Editing a minibinder against a YfiR family protein

The target was a YfiR family protein from an unclassified Coraliomargarita, possibly a single domain of it.

Target sequence: MPTTIIMPRVLPWLSAFILLLNMASASHERAIIEENDGKALLIYNIAKFSVWPAGSEPEGAPFTFSLWEDAPLFAAFHNIEGLKAQGHEVLINYHTQDSFPADCKVLVIPKHQLQKFIASKNELKSRPILTVTTDMSVFDAGAMVLVDVVDDRLAFSVNLQAVKASGLEISGNLLRHARKVNF

Starting binder sequence: PPAPLSFRELLRFLQENEEGGFSEAQLSDRFRKFLEKRGASPEEEERLERFLRYTLFFFFDLKDARDRRQ

Predicted starting complex, target first:
């Protein structure tokens, strides 16, 4: 077989094949709902169906979700701003300081904030702040809820000991849908 | 090309379907049709349904439990 004839035709064909692979990847990347949108929706629903201690939610105060320097996830959370949770208007806060935000109801802790979380966790653990993470190492360090993707499915796990220590309550109906519950 | 599905449109879909008493199979079919109207490919429909399965049924189960307590 003449190498010259096959080489020119194979090279353009390989380029077209590479473009087709990129188009398939681009098509997948053009998915209508992004992964972080699903995570934000799940975190919002968990907060809606959790219980804060009486007097935790002063009249007129917003129900604040603080994202601890997680810009991609913060962007997804803009879609829930102004909705209701626990009878209060939802506010989304982007937190950049080294100390945890004491005024929020939900604190979302990414992997790169692990050390700041560990430094704060003794002070956090008795406060009614729902600590949520998308990273297993932050969950293993004592965050209350892990939200992740397992086998292409959105899932969550609960550290029930941490929840109880904070004075928060997560209902048995919510826990029934958890992938894992640590007692 | 069809307009992409937004998070707000997904929220509206969930709100519009929460009262209907639909089975899991009925919700899956309604969600698939909702995505088709927005130009999702069959592959994208399958991916999104699998990815959001717990969120769709999670919300449904929690609302049902809350309604029973009222």
């Amino acid at each position: 077989m003449p190498t010259t004839i096959i080489m020119p035709r194979v090279l353009p064909w390989l380029s077209a094949f590479i473009l087709l692979l990129n188009m398939a990847s681009a098509s997948h990347e053009r998915a209508i709902i992004e992964e972080n949108d699903g995570k934000a929706l799940l975190i919002y629903n968990i907060a809606k169906f959790s219980v804060w201690p009486a007097g935790s939610e002063p009249e007129g105060a917003p129900f604040t979700f603080s994202l601890w320097e997680d810009a991609p996830l913060f962007a997804a959370f803009h879609n829930i701003e102004g909705l209701k949770a626990q009878g209060h208007e939802v506010l989304i806060n982007y937190h950049t300081q080294d100390s945890f935000p004491a005024d929020c109801k939900v604190l979302v802790i990414p992997k790169h904030q692990l050390q700041k979380f560990i430094a704060s966790k003794n002070e956090l653990k008795s406060r009614p702040i729902l600590t949520v993470t998308t990273d297993m190492s932050v969950f293993d360090a004592g965050a209350m809820v892990l939200v992740d993707v397992v086998d292409d499915r959105l899932a969550f796990s609960v550290n029930l000991q941490a929840v109880k220590a904070s004075g928060l309550e997560i209902s048995g109906n919510l826990l029934r849908h958890a992938r894992k519950v640590n007692f | 090309p069809p307009a992409p599905l937004s998070f707000r449109e997904l929220l509206r879909f969930l709100q519009e379907n929460e009262e209907g008493g639909f089975s899991e199979a009925q919700l899956s079919d309604r969600f698939r049709k909702f995505l088709e109207k927005r130009g999702a490919s069959p592959e994208e429909e399958e991916r999104l349904e699998r990815f959001l399965r717990y969120t769709l049924f999670f919300f449904f189960d929690l609302k049902d439990a809350r309604d029973r307590r009222q």

All structures and outcomes here were predicted by computer, and none was measured in an experiment.

The first step put glutamine in place of the binder's Leu10, valine in place of Ala40, methionine in place of Leu48 and valine in place of Leu62. It badly underperformed the starting design in silico. Leu10 and Leu48 had rested on the target's Ile33, and Leu62 on its Phe49, Asn173 and Leu174. Disturbing both greasy patches may have been costly, but the variant could not be placed reliably.

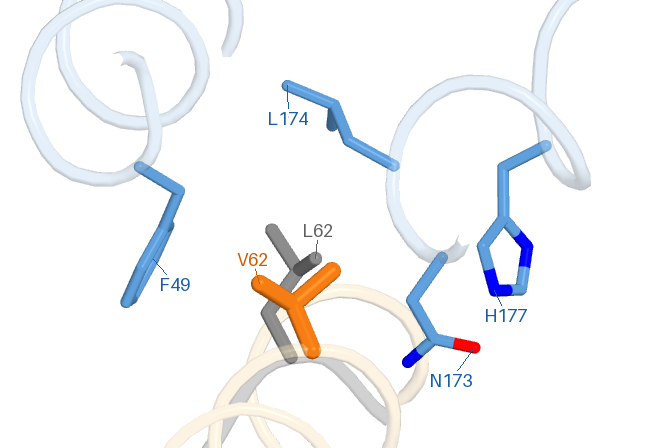
Valine in place of binder Leu62 near target Phe49, Asn173, Leu174 and His177, with the old side chain gray, the new orange and target residues blue. Here and below, any dashes link polar atoms that lie close in one sampled model; the text follows the consensus of the predictions, so the two can differ.

Valine in place of Ser28, in the binder's second helix, was expected to hurt severely. The serine had made no consistent target contact and the variant's placement was uncertain, so contacts offered no explanation.

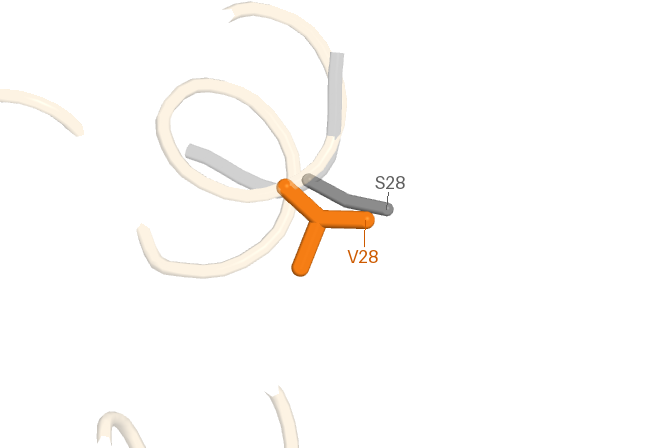
Valine in place of binder Ser28, laid onto the earlier pose, with no target residue close enough to draw.

With lysine in place of Leu5 and proline in place of Thr55, the binder performed about the same in silico. The lysine gave up a loop contact with target Ile33. The proline, in the third helix, kept threonine's contact with target Leu154 and added Leu42. Gain and loss may have cancelled, and the starting design remained the incumbent.

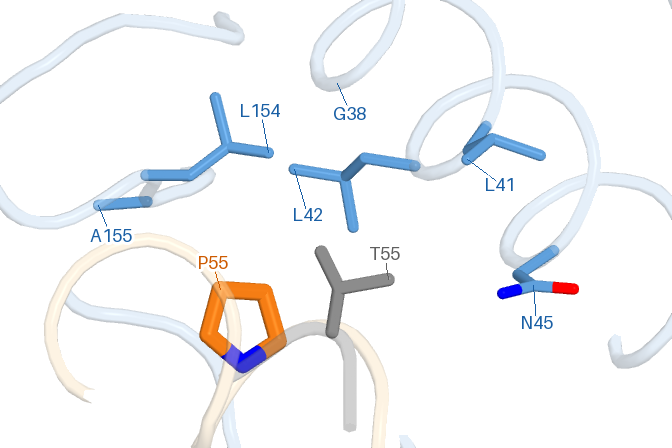
Proline in place of binder Thr55, near target Leu41, Leu42 and Leu154.

The next step paired proline in place of Thr55 with lysine in place of Gly20, and it outperformed the incumbent in silico. Loop position 20 stayed clear of the target, while the proline met target Leu41 and Leu42 as well as Leu154. Proline often strains a helix, but its nonpolar ring plausibly suited these leucines better than threonine's hydroxyl. Although neither edit was tested alone, both were carried forward.

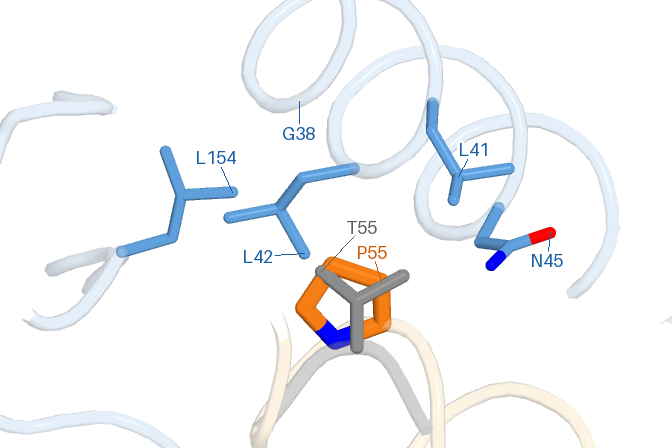
Proline in place of binder Thr55, among target Leu41, Leu42, Asn45 and Leu154.

Serine in place of Phe51 and isoleucine in place of Leu52 were expected to do great harm. Phe51 had lain against the target's Glu35, Gly38, Val149 and Leu154, with a backbone hydrogen bond to the last. Serine only grazed Leu154. The isoleucine kept target Ile33 and added Gly38, which made the missing aromatic ring the likelier cause.

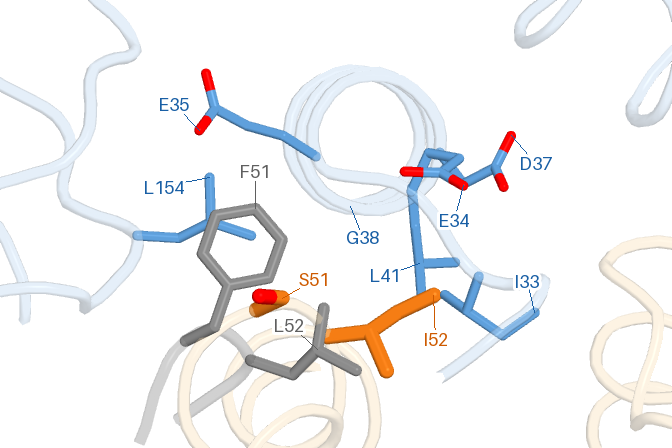
Serine in place of binder Phe51 and isoleucine in place of Leu52, near target Ile33, Glu35, Gly38 and Leu154.

A variant with tyrosine in place of Leu11, leucine in place of Glu18, and isoleucine in place of both Leu48 and Phe57 underperformed in silico. Leu11 had nestled against target Asn79, Ile80 and Leu83. The bulkier tyrosine kept only Leu83, while gaining a hydrogen bond to target Tyr44. Position 18 lost its light touch on target Lys48, position 48 moved from target Ile33 to Ile32, and the whole binder shifted, obscuring any single cause.

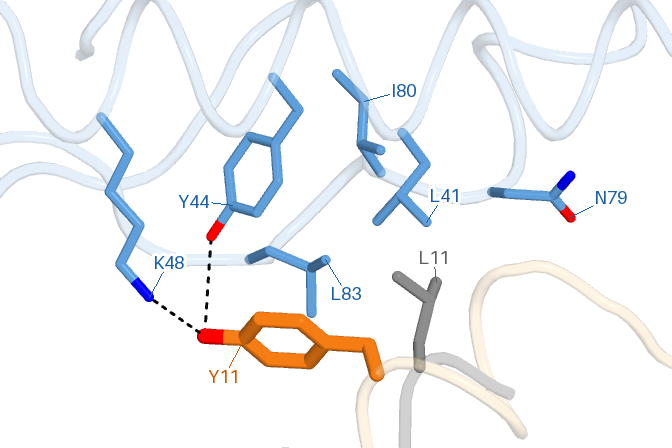
Tyrosine in place of binder Leu11, near target Tyr44, Asn79, Ile80 and Leu83.

Next came alanine in place of Pro4, glutamine in place of both Phe51 and Asp61, and leucine in place of Gln70, a combination expected to hurt. Gln51 traded the ring's broad packing for a hydrogen bond to the backbone of target Ile33, again suggesting a need for nonpolar bulk. Position 4 lost target Arg30, while Gln61 preserved the hydrogen bond to target His177.

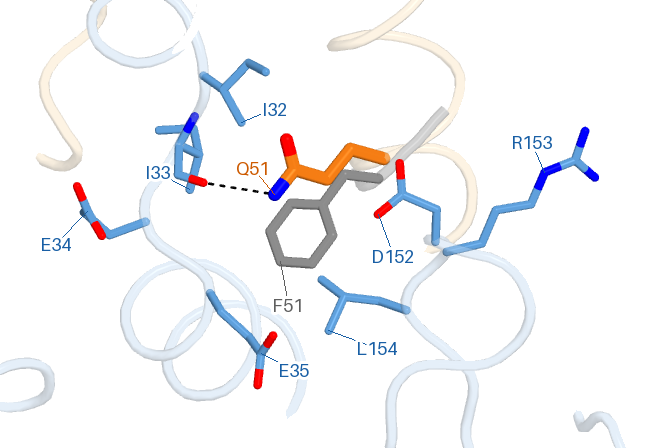
Glutamine in place of binder Phe51, near target Ile33, Glu35 and Leu154.

Tyrosine in place of Pro2, together with alanine in place of Arg50, underperformed the incumbent in silico. The tyrosine only brushed target Ile32 and Ile33. Arg50 had leaned on target Arg153, whereas alanine reached it through a backbone hydrogen bond. These modest changes did not clearly explain the decline.

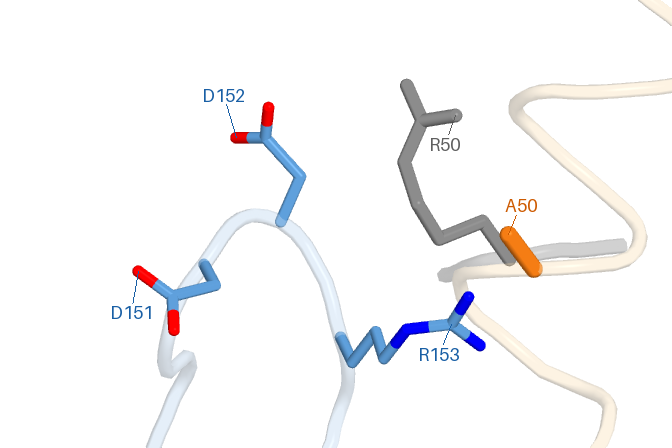
Alanine in place of binder Arg50, beside target Asp151, Asp152 and Arg153.

Serine in place of Ala3 and lysine in place of Phe57 were expected to help, and the variant became the incumbent. Neither position held a steady target contact before or after, so the effect was presumably indirect. The binder's Gln15 gained target Leu83 and a hydrogen bond to the Lys84 backbone, and its Arg47 bonded to the backbone of target Ile33, while binder Leu5 and Leu10 let go of that isoleucine.

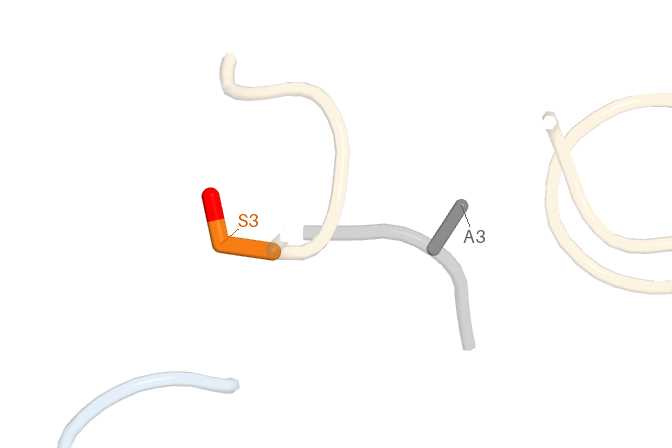
Serine in place of binder Ala3, with the old binder laid onto the new pose and no target residue close enough to draw.

The following step used tyrosine in place of Gln15, leucine in place of Phe58, serine in place of Leu62 and isoleucine in place of Arg66. It underperformed by a wide margin in silico. Phe58 had spanned the target's Leu42, Asn45, Ile46, Phe156, Leu174 and His177, but leucine reached only the latter half of that list. Ser62 kept target Phe49 and lost Asn173 and Leu174, and Tyr15 hydrogen-bonded to target Tyr44 instead of Lys84. The pose moved, perhaps because neighboring, largely nonpolar sites were left underfilled.

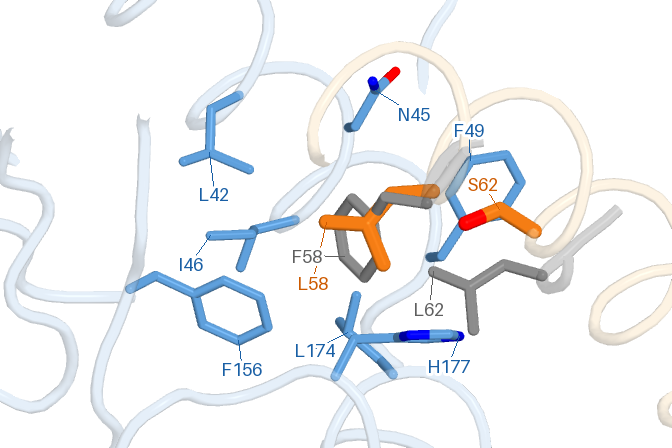
Leucine in place of binder Phe58 and serine in place of Leu62, near target Leu42, Phe49, Phe156 and Leu174.

Alanine in place of Arg53 outperformed the incumbent in silico and was kept. The arginine had lacked a steady contact, while alanine just touched the target's Leu14, and binder Arg12 settled against target Leu83. Removing a long, charged side chain may have eased the approach to a greasy surface, though the contacts gave only thin evidence.

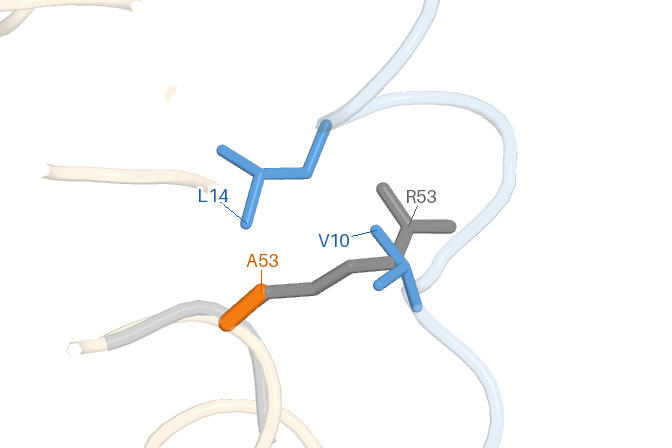
Alanine in place of binder Arg53 near target Val10 and Leu14, with the old binder laid onto the new pose.

Asparagine in place of Arg50 and methionine in place of Leu62 were expected to hurt greatly. Asparagine could not maintain arginine's salt bridge with target Asp152, whereas methionine retained leucine's partners. The binder shifted, and its Arg12 and Gln15 left target Leu83. This pair alone could not show which edit was responsible.

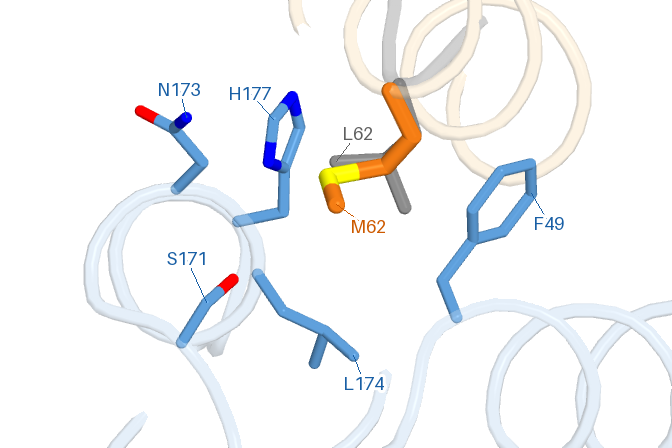
Methionine in place of binder Leu62, near target Phe49, Asn173 and Leu174.

With isoleucine in place of Glu45 and glycine in place of Tyr54, the design underperformed sharply in silico. Glu45 had touched target Leu21 and hydrogen-bonded to the Asn22 backbone, but isoleucine merely skimmed target Ile32. Tyr54 had covered target Leu42, Leu154 and Phe156 and bonded to the His177 backbone. Glycine offered none of this and tends to loosen helices, so either edit could have unseated the binder.

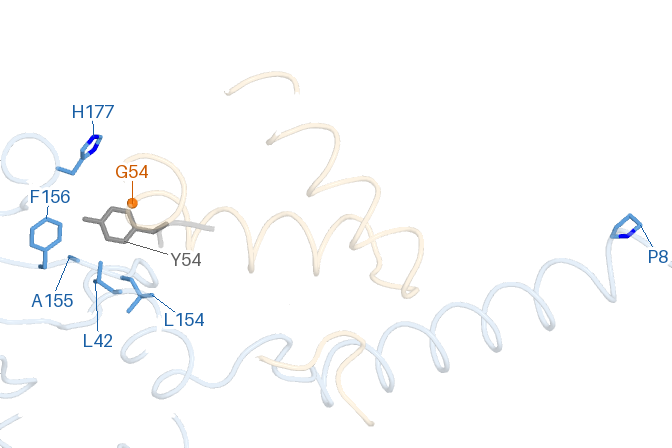
Glycine in place of binder Tyr54, near target Leu42, Leu154, Phe156 and His177.

A large drop in predicted performance followed glutamate in place of Pro4 and alanine in place of Glu36. Pro4 had only grazed target Arg30, and neither new residue made a steady contact. The pose changed and binder Arg12 and Gln15 lost target Leu83, for no evident local reason.

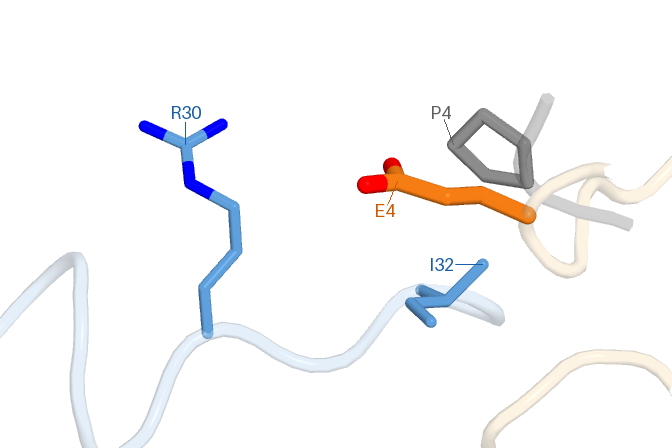
Glutamate in place of binder Pro4, near target Arg30 and Ile32.

Tyrosine in place of Phe7, with valine in place of Glu36, also fell far short of the incumbent in silico. In the first helix, Phe7 had packed against target Asp37, Ala40, Leu41 and Asn79. Tyrosine lost Leu41 and reached Ala76 and Ile80 as the pose shifted. Its hydroxyl may have fitted poorly, but two poor variants now shared the loss of Glu36, which might have supported the binder's fold without touching the target.

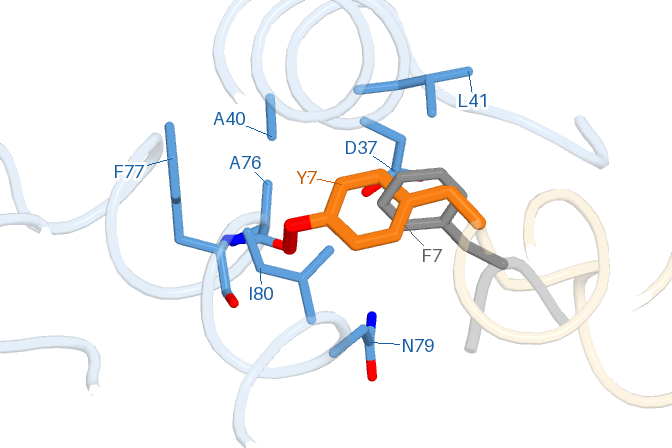
Tyrosine in place of binder Phe7, near target Asp37, Leu41, Ala76 and Asn79.

Another step combined arginine in place of Pro2, asparagine in place of Arg50, methionine in place of Phe58 and valine in place of Lys63. It outperformed the incumbent in silico and replaced it. Unlike the earlier leucine, flexible Met58 kept target Leu42 and Asn45, along with Phe156 and His177. Arg2 made no steady contact and Val63 only brushed target Phe49. In the shifted pose, binder Leu14 gained target Leu41 and binder Phe59 gained target Lys48. No edit could be credited alone, but position 50's salt bridge to target Asp152, lost again, appeared dispensable.

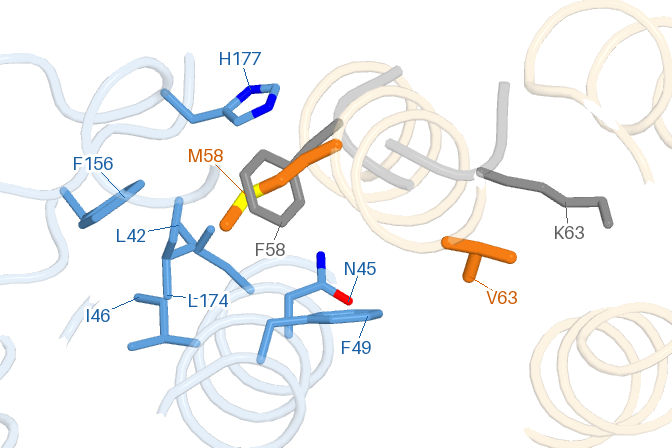
Methionine in place of binder Phe58 and valine in place of Lys63, near target Leu42, Asn45, Phe49 and Phe156.

Asparagine in place of Arg38, lysine in place of Arg47, glycine in place of Tyr54 and methionine in place of Leu62 were expected to hurt. Despite keeping the charge, lysine lost arginine's packing on target Ala31 and Ile33 and its hydrogen bond to the Ile33 backbone. Glycine again erased the tyrosine's contacts, and Met62 missed target His177, which leucine had reached. Together these losses probably accounted for the result, and the incumbent stood.

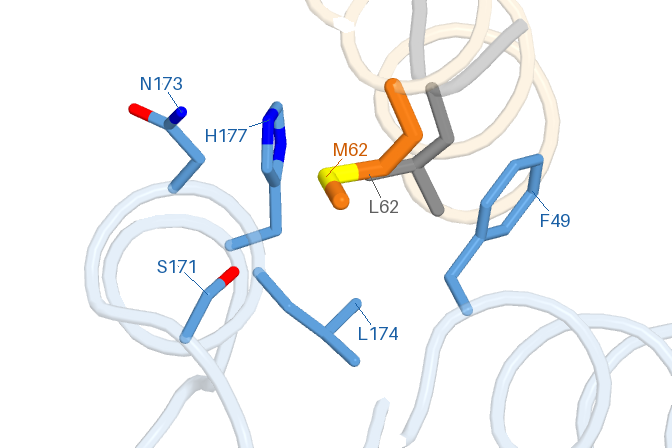
Methionine in place of binder Leu62, near target Phe49, Leu174 and His177.

The best design far outperformed the start in silico and had a confidently predicted interface. It carried Arg2, Ser3, Lys20, Asn50, Ala53, Pro55, Lys57, Met58 and Val63.

Final binder sequence: PRSPLSFRELLRFLQENEEKGFSEAQLSDRFRKFLEKRGASPEEEERLENFLAYPLKMFFDLVDARDRRQ

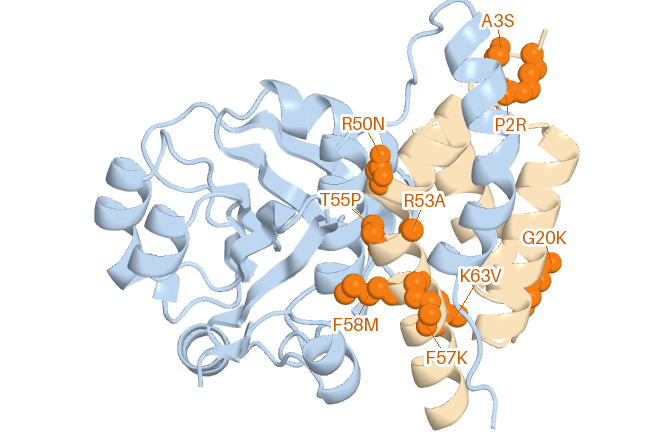
The final complex, with the target pale blue, the binder pale orange and side chains that differ from the start as orange spheres.

The predictions favored a largely nonpolar face on the binder's third helix. That meant an aromatic Phe51 near target Ile33 and Glu35, Tyr54 on target Leu42 and Leu154 with a hydrogen bond to His177, and a compact Pro55 among the target's leucines. Position 58 suited a long or aromatic hydrophobic side chain reaching from target Leu42 to Phe156, while Phe59 and Leu62 covered target Phe49. Binder Arg47 supplied a hydrogen bond to the target's Ile33 backbone. On the first helix, the favored designs kept Phe7, Leu11 and Leu14 over the target's Leu41, Ile80 and Leu83.

The predictions argued against small or polar residues at binder position 51, glycine at 54, and replacing Leu62, though these edits always came in company. Not touching the target was no guarantee of safety either: valine in place of Ser28 was expected to hurt severely by itself, and both variants lacking Glu36 fared very poorly.